# Editing a nanobody against a bacterial ubiquitin-like domain

The target is a ubiquitin-like domain-containing protein from bacteria.

Target sequence: MENKQDYDDEFIVNLTIDGSPYEEVEVKVTDPQKTIRDQIASIVAVFELPKLDNGGNPIQYLLGQFMDDGEDKILEFEDVDGREQALIDYNIQPGDHLHLISVPIAG

Starting nanobody, numbered sequentially along its chain: QVQLVESGGGLVQPGGSLRLSCAASRSVSDFVYMGWYRQAPGKERESVASHFRGQPPIYADSVKGRFTISRDNAKNTVYLQMNSLKPEDTAVYYCTTIGSKEAAQSWGQGTQVTVSS

This is the structural model for those sequences.
């Protein structure tokens, strides 16, 4: 029998992955209390996204939320006190539109 | 839309130092990410310094120990201190940021750094 530990917390959001603004996909969120960092790691793994850009720079992915007022919000990993944040801390709702941003970084 | 203007580039001899400045049109305290990239002729763009809010800065191996990224909130400016410069550091240097209310990178126009005798 399959384990359904996070079943009641599951919901669907719409995700645009950087470089494909017209290829929005539905993504199941299985635990909105997981950290933003861990949610991003899951998305990167599921979609098999690259870890390096063409120049060999490591890629850090960030998660943003599209806002109707045009001031899109970054869902930061930590608050001002250094506490890890989760989707629930940003009040992410079923059907919300999220954006995965790829940032080539040093390293 | 954040406006970024780099300055402080120029010609310097090997072993010298330069400090690049990146003046921002919004408060630098709002930046989730700030970084410096460089591009030499015929090469791909390289990220040399990266700073995510709340995290230690990260540097490319080629500049580690020589370059330091920082910010000055009072002057609304991001800096790249470059010490012990080598000819291989010759490139156009670009400042880049992501603000907390902007889900995209903003870029400056670049400033030329030339390390040569």
């Amino acid at each position: 029998m399959e384990n359904k530990q996070d079943y009641d917390d599951e919901f669907i959001v719409n995700l645009t992955i950087d470089g494909s603004p017209y290829e929005e996909v539905e993504v199941k969120v299985t635990d909105p209390q997981k950290t933003i960092r861990d949610q991003i790691a899951s998305i990167v793994a599921v979609f098999e996204l690259p870890k390096l850009d063409n120049g060999g720079n490591p890629i850090q992915y960030l998660l943003g939320q599209f806002m109707d007022d045009g001031e899109d919000k970054i869902l930061e990993f930590e608050d001002v006190d250094g506490r890890e944040q989760a989707l629930i801390d940003y009040n992410i709702q079923p059907g919300d539109h999220l954006h995965l941003i790829s940032v080539p970084i040093a390293g | 839309q954040v406006q970024l203007v780099e300055s402080g580039g120029g010609l310097v001899q090997p072993g010298g130092s330069l400090r690049l400045s990146c003046a921002a049109s919004r408060s630098v305290s709002d930046f989730v990410y700030m970084g410096w990239y460089r591009q030499a002729p015929g090469k791909e763009r390289e990220s040399v310094a990266s700073h995510f809010r709340g995290q230690p800065p990260i540097y490319a191996d080629s500049v580690k120990g020589r370059f330091t990224i920082s910010r000055d909130n009072a002057k609304n400016t991001v800096y790249l201190q470059m010490n012990s410069l080598k000819p291989e550091d010759t490139a156009v240097y670009y400042c880049t940021t992501i603000g907390s209310k902007e889900a995209a990178q903003s870029w400056g126009q670049g400033t030329q750094v030339t390390v040569s005798s």

All structures and outcomes here are computed predictions, and none has been tested at the bench.

## 1. G99T and S100K

For the G99T/S100K variant, we'd expect much weaker binding than for the starting design, our first running best. In the binder's CDR3, position 99 still grazes target I74, and position 100 keeps its backbone hydrogen bond to that residue. Binder A103 even gains contact with target I101, so the contacts don't explain the drop.

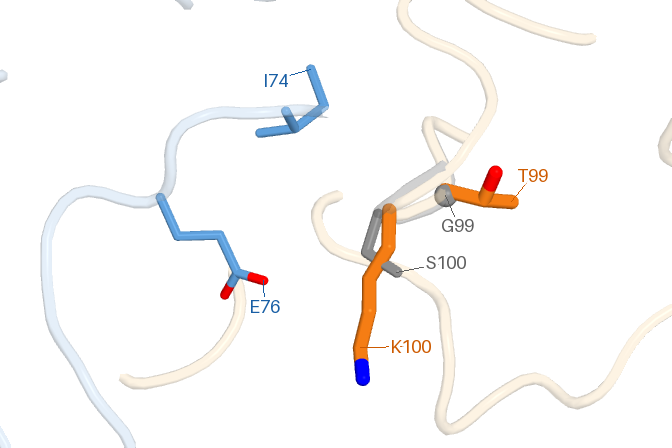
G99T and S100K near target I74 and E76, with old side chains gray, new ones orange and target residues blue. In every panel, a dashed line is a polar contact in that particular model; the text goes by what most predictions agree on, which may be fewer bonds.

## 2. Q55I

In the prediction, Q55I makes the binder far less sticky toward the target. Binder Q55, in CDR2, hydrogen-bonds to E78 in an acidic target loop. Isoleucine's side chain cannot make that bond, which may be why the variant finds no reliable binding position.

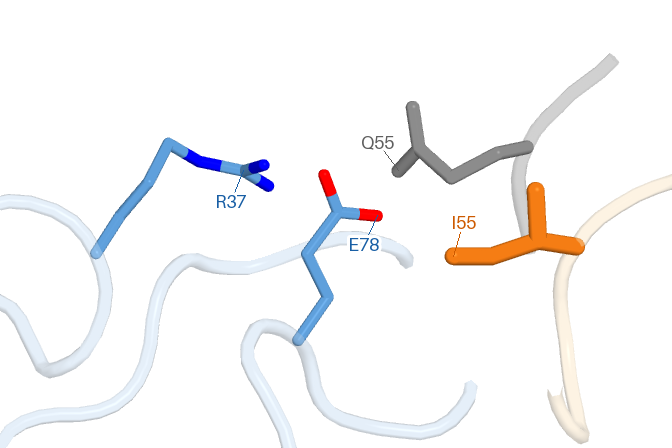
Q55I with target R37 and E78.

## 3. Q55R and A103Y

The Q55R/A103Y form is predicted to perform far worse than the running best. Arginine might seem a natural partner for target E78, while tyrosine adds a large ring where CDR3's small A103 rests against target D72. The complex cannot be modelled with confidence, and either edit could be responsible.

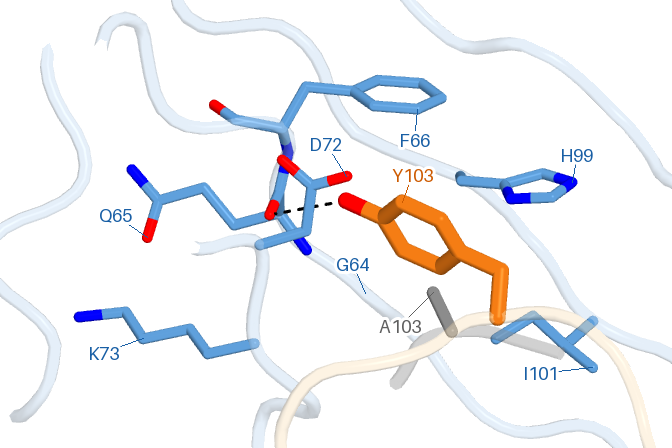
A103Y amid target F66, D72, K73, H99 and I101.

## 4. Y33G

With Y33G, we'd expect binding to be much weaker than the running best's. Binder Y33, in CDR1, lies against V103 on a target strand. Glycine removes the whole side chain and loosens the backbone, and no dependable pose remains. The ring probably supplies important cover for this hydrophobic spot.

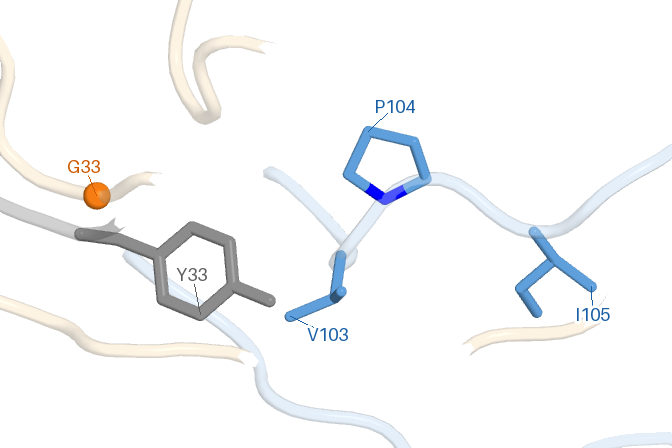
Y33G beside target V103, P104 and I105.

## 5. R53H

R53H renders the modelled binder far less sticky. CDR2's R53 forms a salt bridge with target E76, whereas histidine is shorter and mostly uncharged at neutral pH. The variant's placement is uncertain, suggesting that arginine's reach and charge help anchor the nanobody.

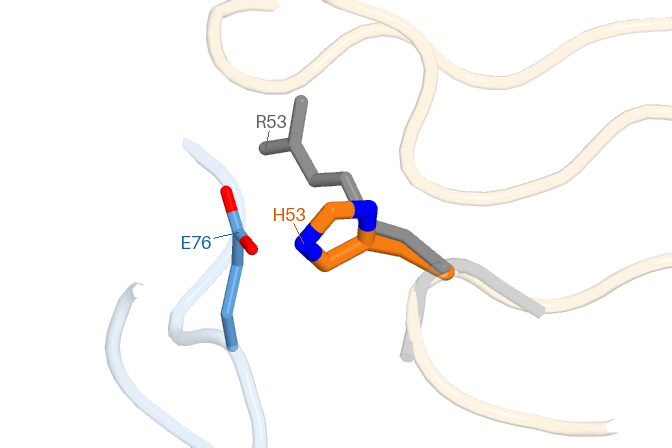
R53H with target E76.

## 6. F52I and S100L

Against the target, the F52I/S100L form is expected to do far worse than the running best. Binder F52 in CDR2 nestles against target Q60, L62 and I105, and isoleucine keeps its greasy character without its broad, flat face. Leucine meanwhile enlarges position 100 beside target I74. No convincing complex emerges, and the two effects can't be separated.

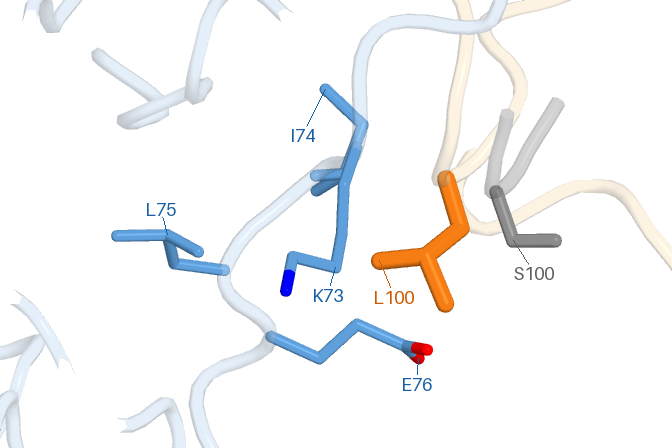
S100L near target K73, I74, L75 and E76, with the variant overlaid on the earlier design's pose.

## 7. I98F and K101I

For the I98F/K101I variant, predicted binding falls far below the running best's. In the binder's CDR3, I98 rests on target I74 and K101 on target E71. Phenylalanine may crowd the first site, and isoleucine gives up a positive charge near the second, but without a trustworthy pose both explanations are guesses.

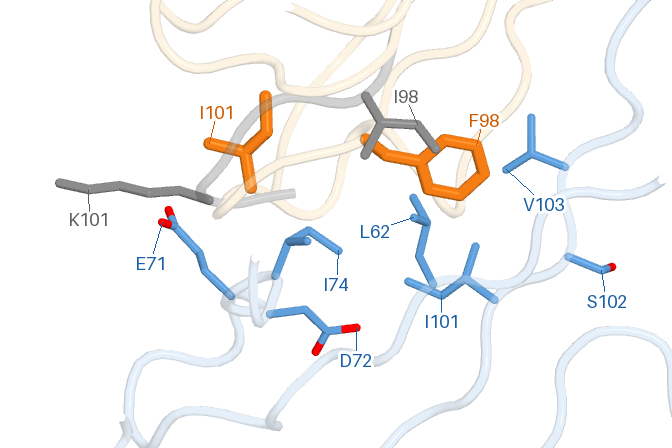
I98F and K101I among target L62, E71, D72, I74 and I101.

## 8. I98V and K101Y

Together, I98V and K101Y make the binder stickier in the prediction. The smaller valine keeps contact with target I74 and adds target I101. The tyrosine lies against target K73 as well as E71, and binder A103 gains a backbone hydrogen bond to target D72. CDR3 seems to settle more closely along the target strand, though neither edit can take the credit alone. Both carry forward in the new running best.

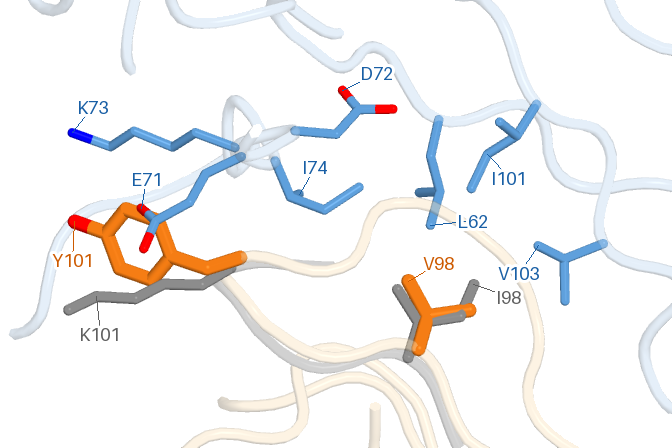
I98V and K101Y among target E71, D72, K73, I74 and I101.

## 9. G54Y

The G54Y form is predicted to outperform the running best. Glycine at this CDR2 position makes no consistent contact, while tyrosine reaches target loop residues D79 and V80. A ring with a polar tip suits such a mixed surface, and the added packing probably explains the gain. G54Y joins the running best.

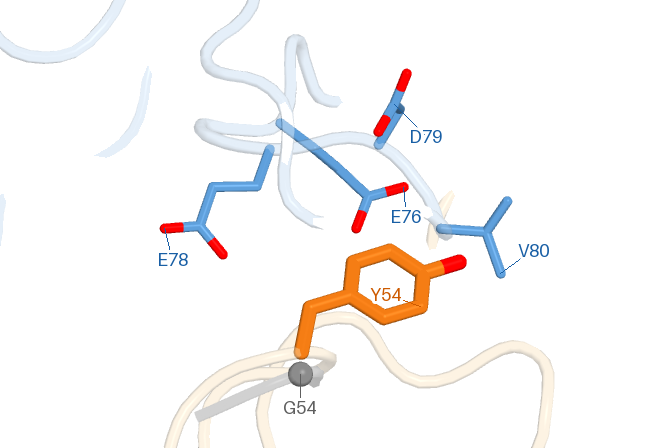
G54Y beside target E76, E78, D79 and V80.

## 10. F52Q and S100D

For the F52Q/S100D variant, we'd expect weaker binding than the running best's. Glutamine leaves the phenylalanine's patch of target Q60, L62 and I105 and meets F77 instead. Aspartate still hydrogen-bonds to the backbone of target I74, but brings a negative charge close to target E76.

Binder Y33 gains a hydrogen bond to target P104's backbone but loses contact with I105, and the binder's E44 and S47 lose packing on target N54 and A106, respectively. Lost hydrophobic contact and charge repulsion could both contribute.

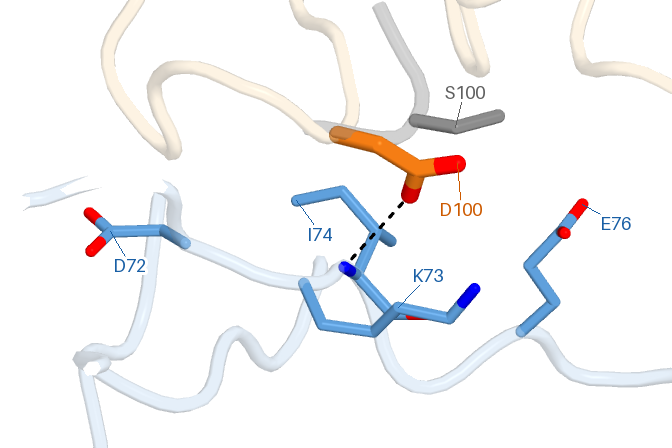
S100D near target D72, K73, I74 and E76.

## 11. S100W

S100W leaves the binder far less sticky, according to the prediction. The backbone bond to target I74 survives, but binder Y101 loses target E71 and K73, and binder A103 loses its backbone bond to target D72. Since this edit comes alone, it suggests that a bulky side chain here disturbs the neighbouring stretch of CDR3.

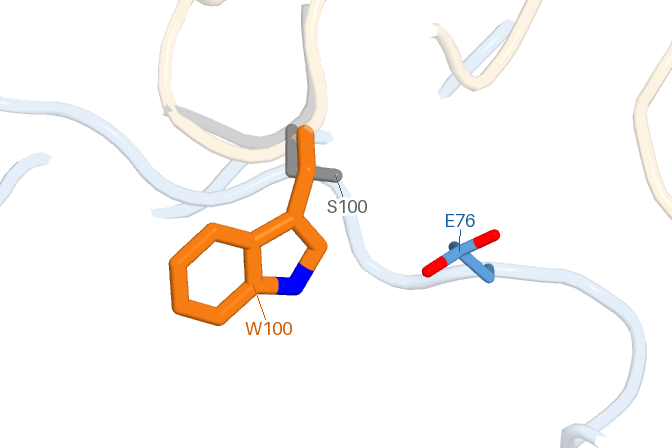
S100W with target E76.

## 12. Y54V and Q55E

Against the target, the Y54V/Q55E form is expected to fare worse than the running best. Valine touches target E78 in place of the tyrosine's D79 and V80. Binder Q55 by now only brushes target R37 and E78, and glutamate there forms a salt bridge with R37, on a helix, while sitting close to the like-charged E78. Binder Y33 also loses target I105. Lost packing and repulsion apparently outweigh the new bridge.

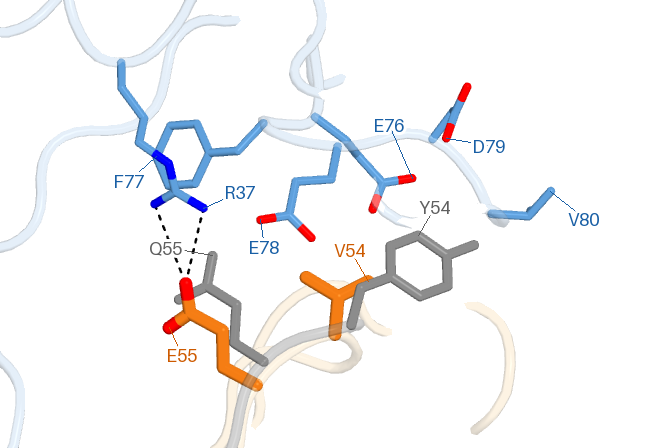
Y54V and Q55E near target R37, E78, D79 and V80.

## 13. A103F

With A103F, we'd expect binding to be weaker than the running best's. Alanine rests against target D72 and I74, and phenylalanine extends that to G64, Q65, F66, K73 and H99. However, the backbone bonds from binder positions 102 and 103 to target D72 disappear, as does binder Y101's contact with target E71. The ring seems to win its extra surface by prying CDR3 off the strand.

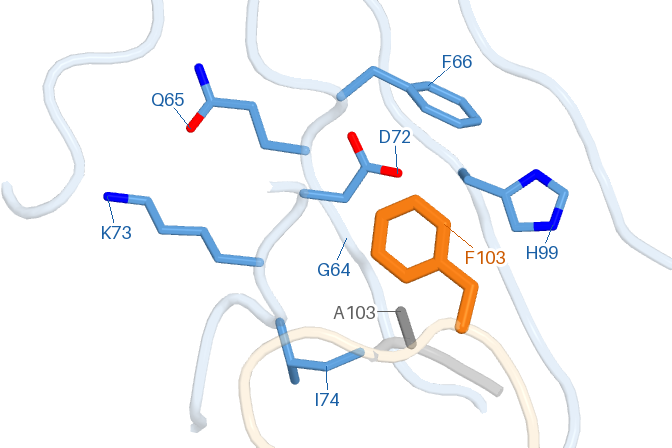
A103F amid target F66, D72, K73, I74 and H99.

## 14. Y33F and A104R

In the model, Y33F and A104R together make the binder stickier. Phenylalanine keeps the tyrosine's contacts with target V103 and I105, and CDR3's position 104 only skims target I101 before and after. The contacts therefore don't account for the gain. Shedding a hydroxyl may suit the hydrophobic patch, or arginine may complement an acidic target overall. Both edits enter the running best.

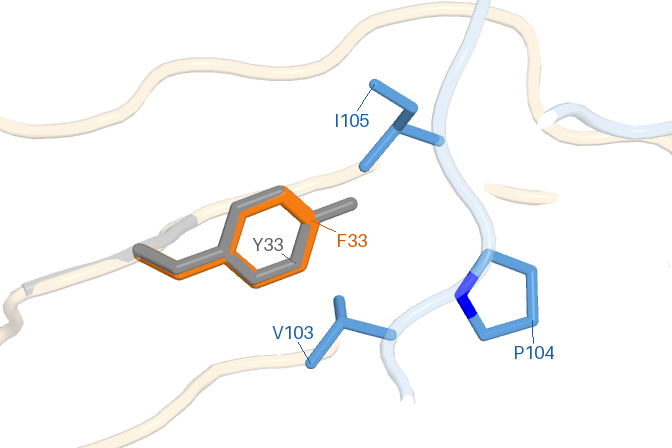
Y33F beside target V103, P104 and I105.

## 15. Y101E and Q105F

The Y101E/Q105F form is predicted to do worse than the running best. Glutamate gains a backbone bond to target D72, but gives up the tyrosine's contact with K73 and puts a negative charge against E71, a plausible penalty. Also in CDR3, Q105 lightly touches target S102, V103 and P104, while phenylalanine finds no lasting partner.

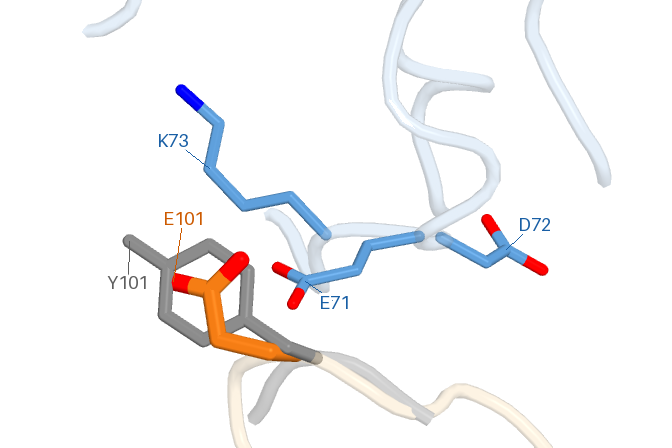
Y101E with target E71, D72 and K73.

## 16. R53D and I58W

For the R53D/I58W variant, we'd expect much weaker binding than the running best's. Aspartate reverses the charge that pairs with target E76, and tryptophan adds bulk where CDR2's I58 lies on target A106. The pose becomes unreliable. Repulsion is a reasonable suspect, although the tryptophan may also contribute.

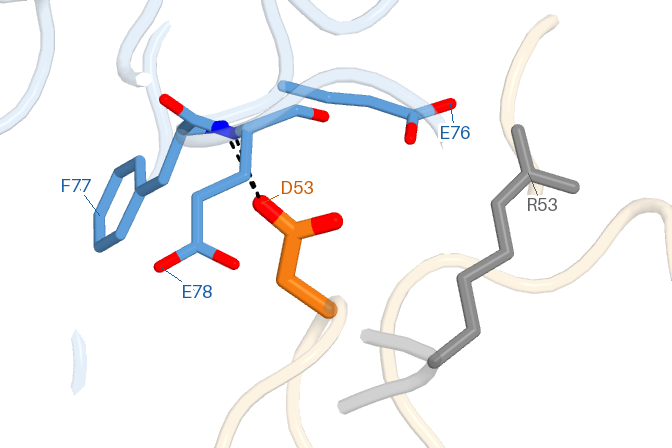
R53D near target E76, F77 and E78.

## 17. V32L and S50H

V32L and S50H render the binder far less sticky in the prediction. In CDR1, leucine touches target I74 and E76, just as valine does. In CDR2, histidine retains serine's contact with target I105 and its hydrogen bond to A106's backbone, and adds packing on A106. Both side chains are larger and might strain the fit, but the contacts show no clear cause.

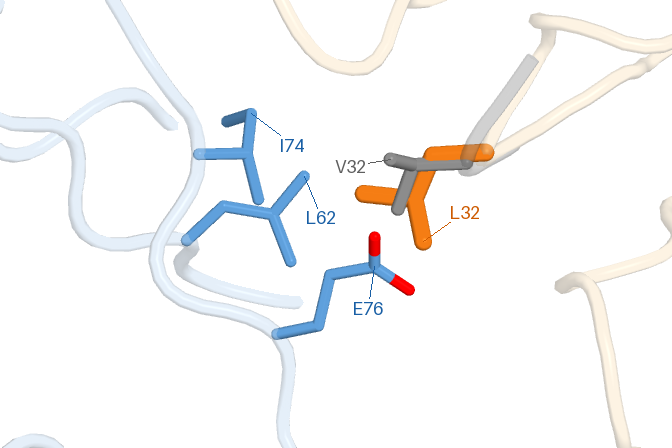
V32L beside target L62, I74 and E76.

## 18. F33R and S100T

Against the target, the F33R/S100T form is expected to perform far worse than the running best. Arginine replaces the ring on hydrophobic target V103 and I105 with a charged group, and threonine adds a branch where the binder's backbone pairs with target I74. Either could be disruptive, and the model cannot place the variant with confidence.

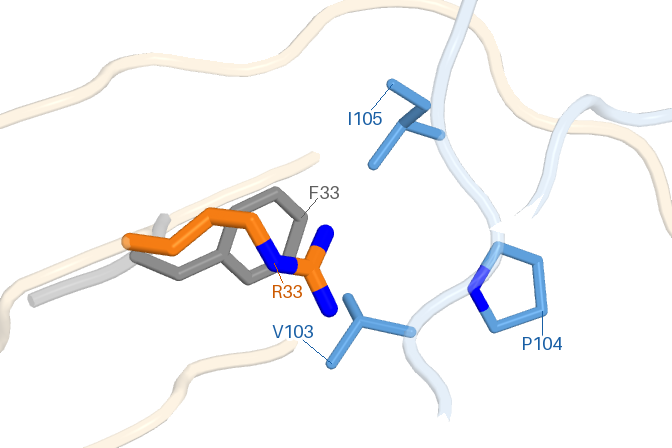
F33R near target V103, P104 and I105, with the variant overlaid on the earlier design's pose.

## 19. R53V and I58W

With R53V and I58W, predicted binding is much weaker than the running best's. Valine loses the salt bridge to target E76, and tryptophan only glances off target I105 and A106, where isoleucine sits against A106. Binder S100 picks up a hydrogen bond to E76, but the framework loosens: E44 leaves target G55, and R45 and S47 lose their backbone bonds to target N57. The damage is widespread and can't be assigned to one edit.

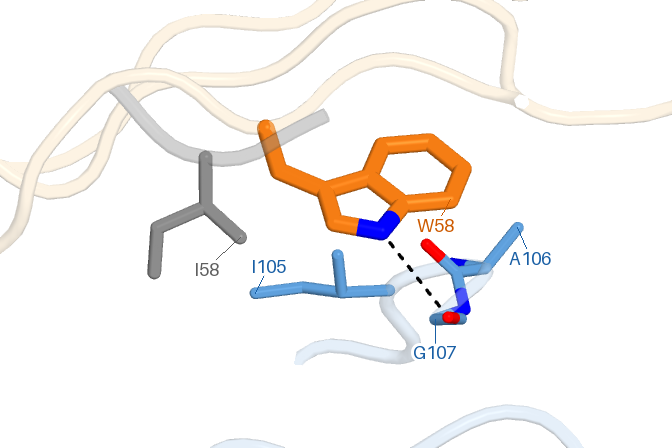
I58W beside target I105, A106 and G107.

## What this target wants from a binder

The best design overall is variant 14, which carries Y33F, G54Y, I98V, K101Y and A104R. Its interface is modelled confidently, and its predicted binding is far better than the starting nanobody's.

Final sequence: QVQLVESGGGLVQPGGSLRLSCAASRSVSDFVFMGWYRQAPGKERESVASHFRYQPPIYADSVKGRFTISRDNAKNTVYLQMNSLKPEDTAVYYCTTVGSYEARQSWGQGTQVTVSS

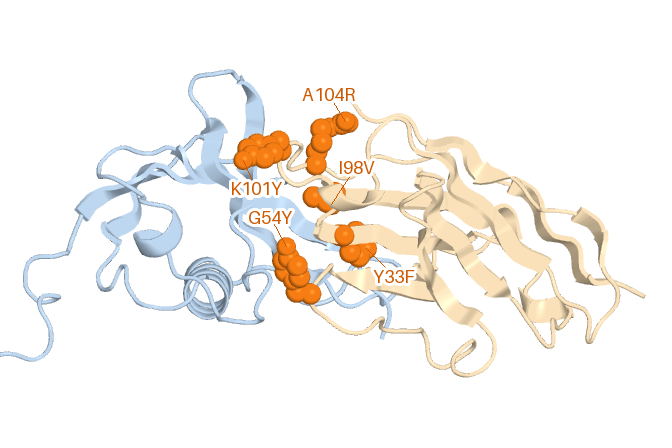
The final complex, with the target pale blue, the binder pale orange and side chains that differ from the start as orange spheres.

The predictions favor a CDR3 that lies closely along the target's E71–I74 strand, with binder positions 100, 102 and 103 making backbone hydrogen bonds. That goes with small side chains, serine at 100 and alanine at 103, and with the pairing of valine at 98 and tyrosine at 101.

They also favor aromatic rings at binder position 33, over target V103 and I105, and at 54, against target D79 and V80. Phenylalanine at 52, over target L62 and I105, looks worth keeping, though it is only ever changed alongside position 100. Binder R53 is the preferred partner for target E76, and no replacement tried for Q55 comes out ahead. The framework takes part too, with Y37, E44, R45 and S47 holding the target's N54–N57 loop and P104–A106 tail.

The predictions argue against bulk at binder positions 100 and 103, and against losing the ring at 33 or the arginine at 53. From paired edits, they more tentatively discourage acidic side chains near target E71, E76 and E78, and larger residues at binder positions 32, 50 and 58. Added contact appears to help only when the existing backbone pairing stays intact.